A phenylalanine on one of the target's strands sits in the middle of this site, with a helix to one side and a run of largely nonpolar side chains around it. The target is an acyl dehydratase from Actinomycetota, possibly just one domain of it, and the binder is a 70-residue minibinder. Every structure and every effect on binding here comes from a computer prediction, not an experiment.

Target: MITSYLGDIAVGDTSVSRQRTITETDIVSFAMFTGDWHPIHTVVPYAEADPRFGRRIAHGALVLSVALGLVEFWPPAMLAFYGFDRLRFVHPTHIGDTLRVETEVLDIRERDDRTGVVTYRFVVCNDKDEQLCVADLLALVAARPGEGGGG

Starting binder: SKPLNMSENDWLNLIALTIMAVRLIRAAAETGDPEIVRRVRENTEEMFRILFRSVGGTDEQAKAHFDSLQ

The predicted pose of the binder on its target:
Amino acid sequence: MITSYLGDIAVGDTSVSRQRTITETDIVSFAMFTGDWHPIHTVVPYAEADPRFGRRIAHGALVLSVALGLVEFWPPAMLAFYGFDRLRFVHPTHIGDTLRVETEVLDIRERDDRTGVVTYRFVVCNDKDEQLCVADLLALVAARPGEGGGG
Amino acid sequence: SKPLNMSENDWLNLIALTIMAVRLIRAAAETGDPEIVRRVRENTEEMFRILFRSVGGTDEQAKAHFDSLQ
Repeated sequence: MITSYLGDIAVGDTSVSRQRTITETDIVSFAMFTGDWHPIHTVVPYAEADPRFGRRIAHGALVLSVALGLVEFWPPAMLAFYGFDRLRFVHPTHIGDTLRVETEVLDIRERDDRTGVVTYRFVVCNDKDEQLCVADLLALVAARPGEGGGG
Repeated sequence: SKPLNMSENDWLNLIALTIMAVRLIRAAAETGDPEIVRRVRENTEEMFRILFRSVGGTDEQAKAHFDSLQ
């Protein structure tokens, strides 16, 4: 994903991460860690009774946290993670969903002669090819040592 | 202390920045190159300053948050 120097990146470049399955253990552990025990995540009959969902759903923050762990980077090139623009959760995530992250380079903007801000379309998908979370991910990327000044 | 004015998306960004900051700083240290470590730490701290300012926070709050990751 963020594994190349700035000069080796082009708009339209894509990547696909390794996979990770969301489990009941993930949801329970996240609820314990954060204190968010809302029954839509943790109580089977409550979630089954909810006409919007019909079964337990993962916390949005859990899905994002798992997806961030799937992002590959290489420290000589990746200098900082600037965050997300227009982050939204567009589909519920269920126990047993196998997640991957797909990215596409949308924009490359020089910041100075040695760095640039790269904007990635960031899409978390499940094994049914449903998009779960969509955002623009921004990262500060370094030029190869000795390249920025030469143009 | 000054309360933060954070939307749900602001909290999600703070979480994301924190996770990635810890991962980047550790990975930078593993290179064994102090210049990579310096560049990663400086740019990461600056991003926390930008985030905290955008939600009504102070540079001191951002520094405290950044220091807590180490």

The binder's first helix lies across that phenylalanine, F81, and the target's L64, L68, F73 and F84. Its second helix meets the target's L79, Y82 and L140. Each mutant is built on and compared with the template, the best design so far. Mutations are always in the binder, and the residues they touch are the target's.

## A16L and V40I

A16, in the first helix, rests against F81 and F84, while V40, in the second, touches L79. The model predicts severely impaired binding for the pair. It cannot place the mutant reliably, so there are no new contacts to read. Leucine may be too big for the alanine's space, though V40I could contribute.

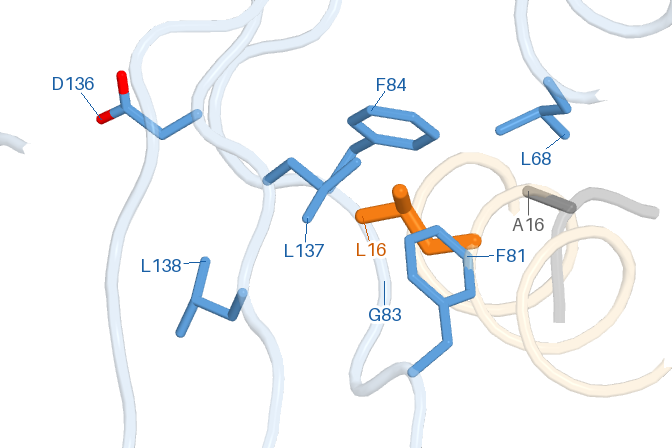
A16L overlaid on the template's pose near F81 and F84, with the old side chain gray, the new one orange and target residues blue. The close-ups each come from a single predicted structure, whose polar contacts are dashed; the text counts only contacts that most of the models share.

## N9E and N13Q

N9 only grazes L87, and N13 hydrogen bonds to the backbone of F84. The mutant's complex is likely tighter than the template's. E9 stays peripheral, while Q13 keeps the hydrogen bond and also leans against F84. Glutamine's extra methylene may explain the gain, but neither mutation is tested alone. Both enter the template.

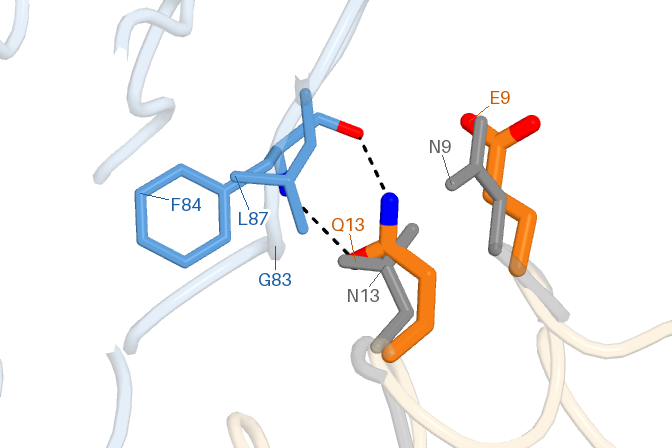
N9E and N13Q beside G83, F84 and L87.

## N43H

N43, in the second helix, touches L140. The histidine form is predicted to perform on a par with the template. Its ring reaches L79 as well as L140, apparently to little benefit, and the mutation is not kept.

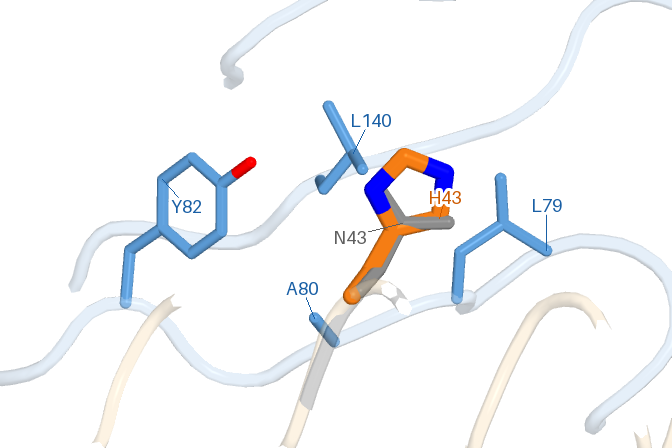
N43H near L79, A80, Y82 and L140.

## T44S

T44 brushes L79 and A80. Model output for T44S shows essentially unaltered binding. Serine has no consistent contact with the target, suggesting that threonine's methyl group adds little. The template stands.

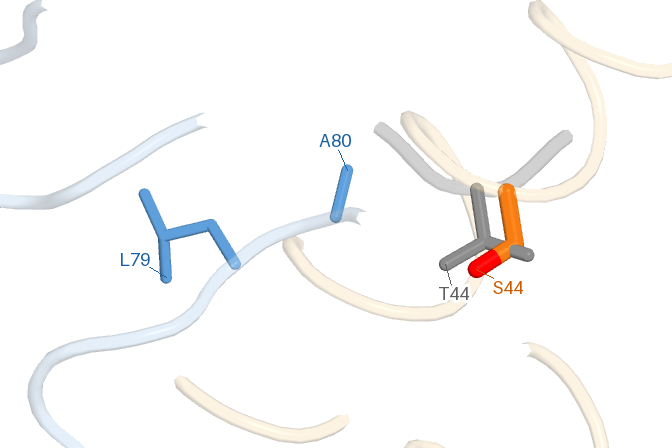
T44S next to L79 and A80.

## L12V

L12, early in the first helix, nestles against A61 and L87. With valine there, the complex is likely looser. V12 touches L87 and F89 but not A61, so the shorter side chain probably fills this nonpolar patch less well. Leucine stays.

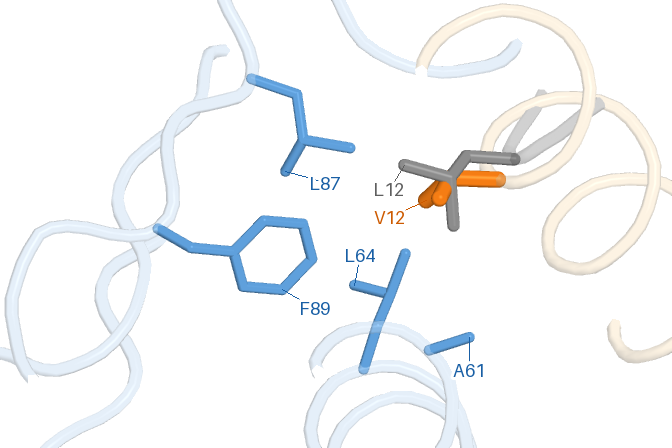
L12V among A61, L64, L87 and F89.

## Q13I and A16I

Q13 holds the hydrogen bond to the backbone of F84, and A16 sits against F81 and F84. This form is predicted to perform far worse than the template. I13 cannot make that bond and only skims L87, while I16 meets A61 and L64 instead of the aromatic rings. The binder's L12 also loses L87, and its I19 loses S65 and L68. Added bulk and a missing polar anchor may together unseat the helix, and both mutations are dropped.

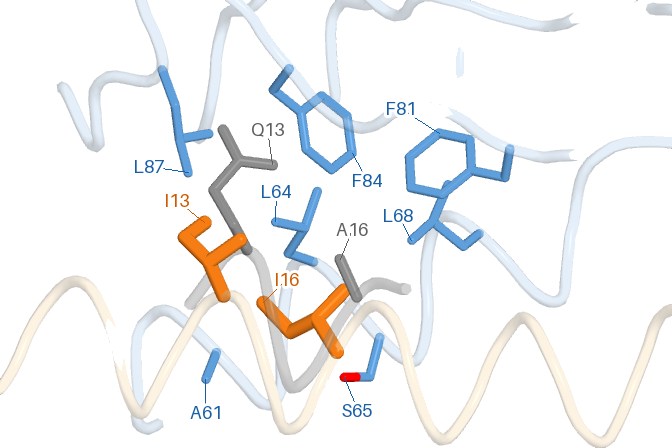
Q13I and A16I with A61, L64, F81, F84 and L87.

## L24I and R39V

L24 lies against F73, M78 and A80. R39 touches L79, close to the like charge of the target's R114. Predicted binding is about the same with both mutations. I24 keeps leucine's partners and adds F81, V39 still meets L79, and the binder's I36 loses P75. Nonpolar contact seems broadly preserved, and the template is unchanged.

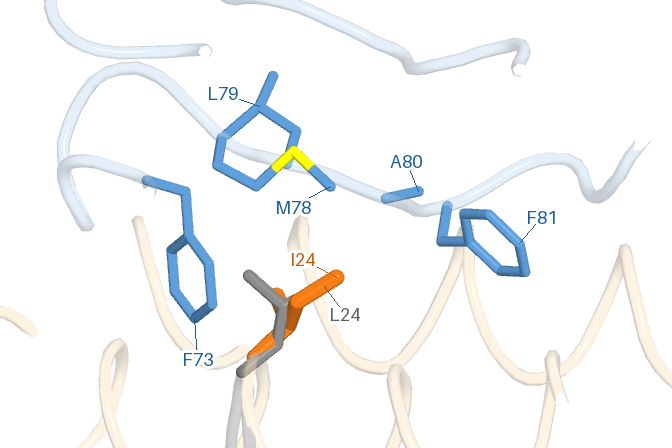
L24I against F73, M78, A80 and F81.

## M47R

M47, in the second helix, rests on Y82. The complex bearing M47R is likely tighter than the template's. R47 touches the same tyrosine, so the contacts alone do not explain the gain. Arginine can lay its flat, positively charged tip against an aromatic ring, which is one possible reason. R47 joins E9 and Q13 in the template.

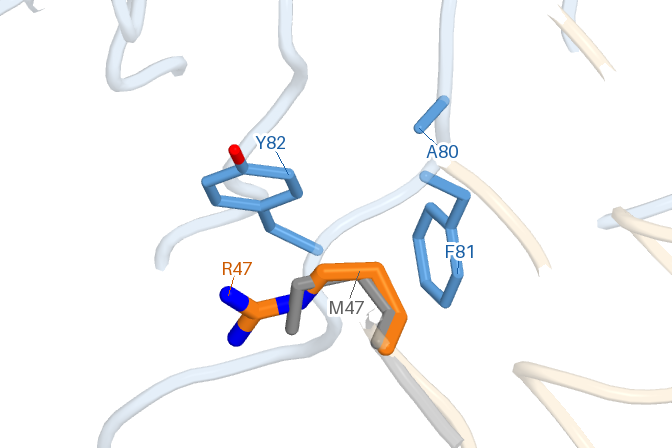
M47R alongside A80, F81 and Y82.

## A27V and T44E

A27 fits against F73 and P75, and T44 has only glancing contact with L79 and A80. The mutant is expected to perform worse than the template. V27 keeps its partners, and E44 gains contact with A80 and a hydrogen bond to the backbone of F81. However, the binder's T31 slides from P75 to P76, and its N43 loses L140 and a hydrogen bond to R111. That rearrangement may outweigh the new bond, and neither mutation is kept.

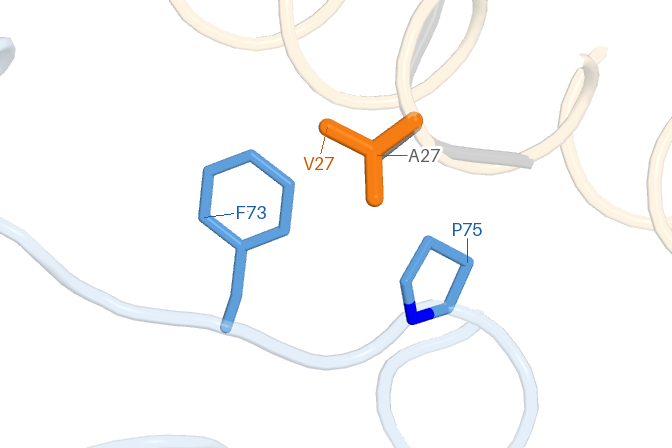
A27V facing F73 and P75.

## M20A and A28T

M20 reaches into the middle of the site, among L68, V71, F73 and F81, while A28 just brushes P75. The model predicts greatly impaired binding. A20 no longer reaches L68 or V71, and the binder's A27 loses F73. Since T28 remains marginal, a cavity left by the methionine is the likelier cause. The template stays.

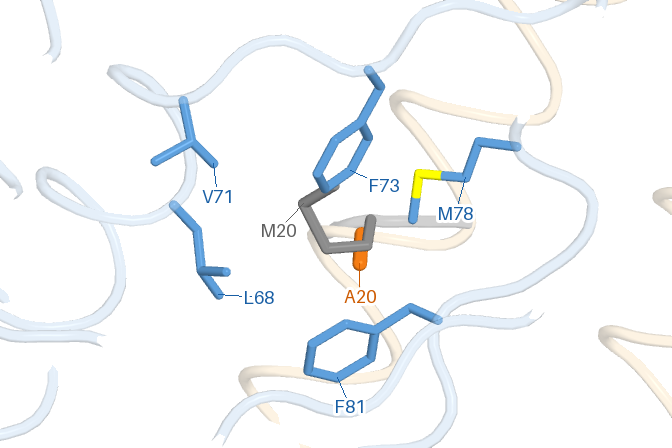
M20A surrounded by L68, V71, F73, M78 and F81.

## L17I and R39Q

L17 touches F81, and R39 touches L79 near R114. The mutant's complex is likely no different in strength from the template's. I17 adds Y82 and G83, and Q39 keeps L79. Elsewhere, the binder's L24 gains P75 and L79 while its A16 loses F81. The changes may simply balance out, and the pair is not adopted.

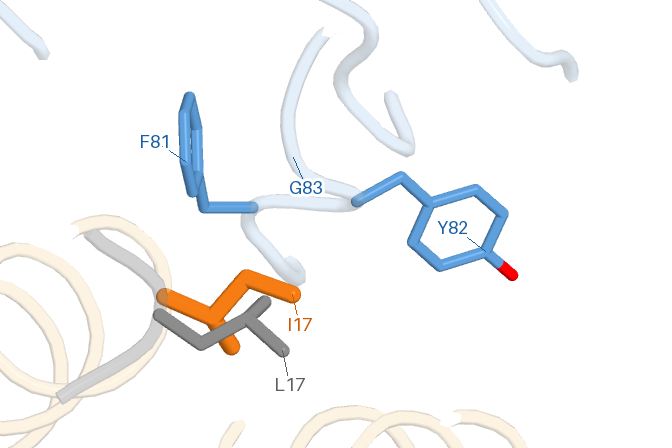
L17I over F81, Y82 and G83.

## R39E

This mutation reverses the charge of R39, which lies on L79 beside the positive R114. The glutamate form is predicted to bind about as well as the template. E39 still touches L79, and the binder's L24 picks up P75, but no salt bridge to R114 appears. The like-charge pairing evidently costs little, and arginine remains.

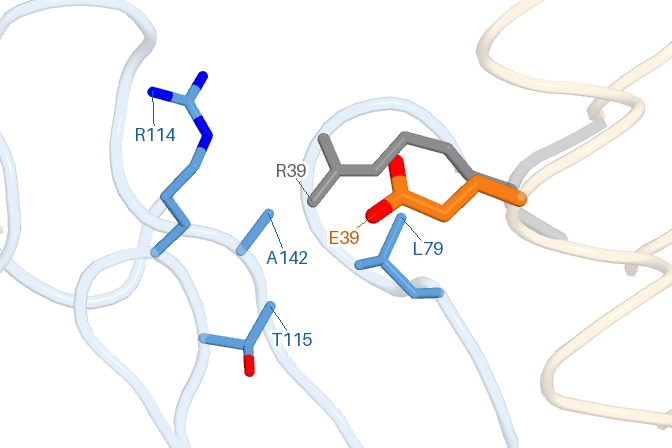
R39E near L79, R114, T115 and A142.

## A16M and V40M

A16 contacts F81 and F84, and V40 contacts L79. Model output for the double methionine shows sharply impaired binding. M16 touches L64, L68 and F84 but not F81, and M40 all but loses L79. The binder's A27 leaves P75, although its L17 gains Y82 and its T44 hydrogen bonds to the backbone of L79. Either longer side chain could be shifting the fit, and both are discarded.

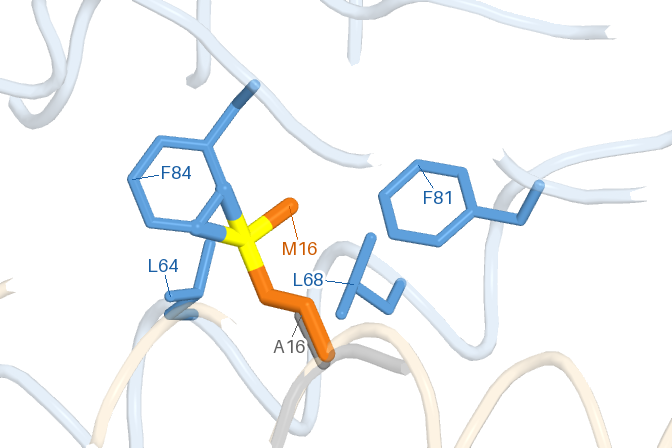
A16M among L64, L68, F81 and F84.

## Q13Y and M20W

Q13 bonds to the backbone of F84, and M20 fills the space between L68, V71, F73 and F81. The complex with both aromatics is likely far looser. Y13 moves its hydrogen bond to the backbone of Y82 and lies along F81, Y82 and G83. W20 keeps methionine's partners and adds I2 and M78. More contact need not mean a better fit: the rings may crowd the site, or the F84 bond may be missed. Neither is kept.

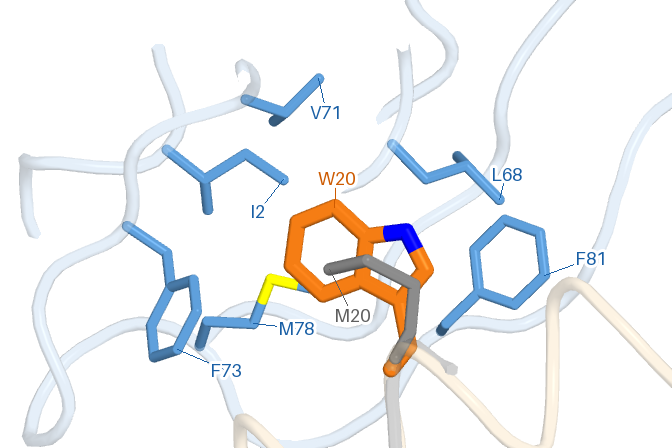
M20W with I2, L68, V71, F73, M78 and F81.

## A16D and R39L

A16 faces the rings of F81 and F84, and R39 lies on L79. This form is predicted to perform far worse, and the model finds no dependable way to seat it. Position 39 has accepted varied side chains, so suspicion falls on D16, whose charge would be costly to bury among nonpolar residues. The template stands.

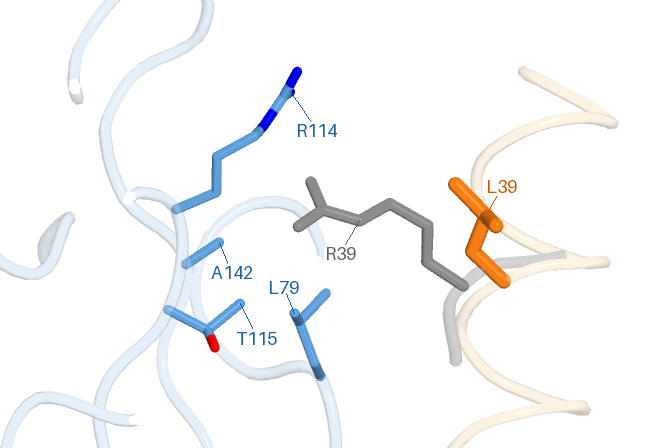
R39L overlaid on the template's pose near L79 and R114.

## I19A and R39Y

I19 leans on S65 and L68 of the target's helix, and R39 on L79. The model predicts impaired binding. A19 makes no lasting contact, whereas Y39 still meets L79. The lost isoleucine contact is the more plausible cause, and the pair is set aside.

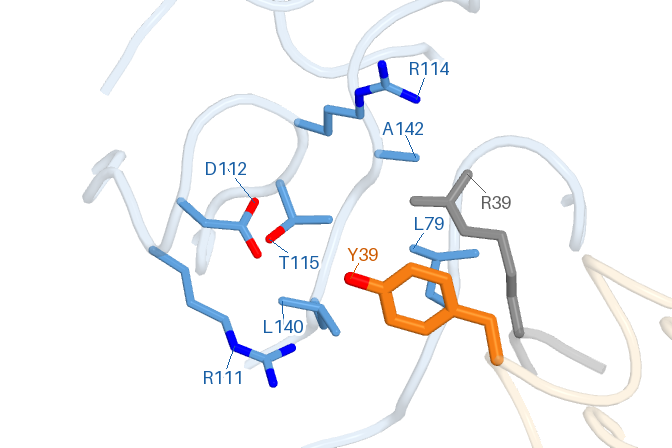
R39Y near L79, R111, R114 and L140.

## R23Q and N43D

R23 hydrogen bonds to the backbones of L68 and V71 and touches G69 and F73, despite the nearby positive R18. N43 bonds to R111 and touches L140. The mutant's complex is likely looser. Q23 retains only F73, D43 retains only L140, and the binder's T31 shifts from P75 to P76. Glutamine probably lacks arginine's reach to the backbone carbonyls, though the lost R111 bond may matter too. Neither mutation is carried forward.

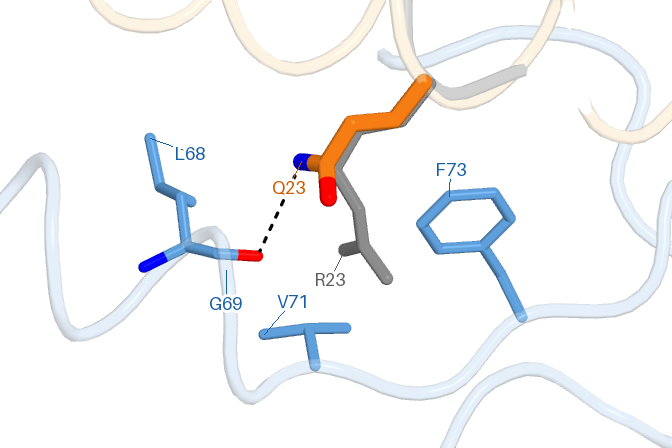
R23Q beside L68, G69, V71 and F73.

## A16V and R47Q

A16 sits against F81 and F84, and R47 against Y82. The mutant is expected to perform worse than the template. V16 keeps both rings and adds L64 and L68, while the binder's L12 loses L64 and its L24 gains P75. Q47 still touches Y82, but without the charge. Crowding at 16, the loss of arginine or both could be responsible, and the template is retained.

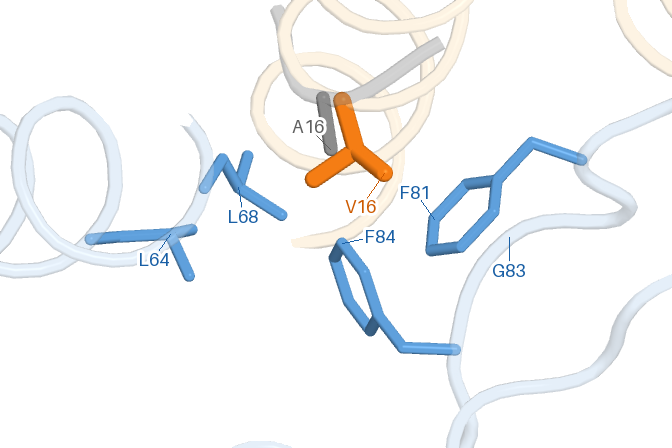
A16V among L64, L68, F81, G83 and F84.

## The final design

The best design carries N9E, N13Q and M47R. It is predicted to bind far better than the starting binder, with a confidently modelled interface.

Final binder: SKPLNMSEEDWLQLIALTIMAVRLIRAAAETGDPEIVRRVRENTEERFRILFRSVGGTDEQAKAHFDSLQ

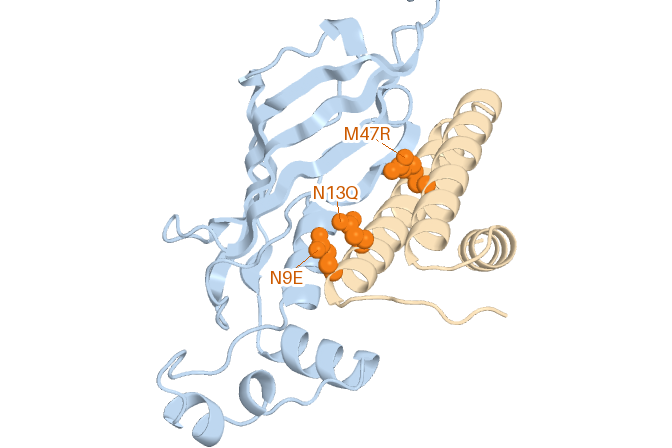
The final complex, with the target pale blue, the binder pale orange and the side chains that differ from the start as orange spheres.

The predictions favor a first helix that fits closely into the nonpolar surface around the target's F81. That means leucine at 12, isoleucine at 19 and methionine at 20, with a small alanine at 16. Every mutant replacing that alanine fares worse in the model, though each also carries a second mutation. Polar anchors flank this core: the binder's Q13 bonds to the backbone of F84, and its R23 to those of L68 and V71.

On the second helix, the predictions favor arginine at 47 against the target's Y82, while position 39 tolerates either charge. They argue against bulk or charge at 16, shortened side chains at 12, 19 and 20, and probably tryptophan at 20 or anything that gives up the backbone hydrogen bonds.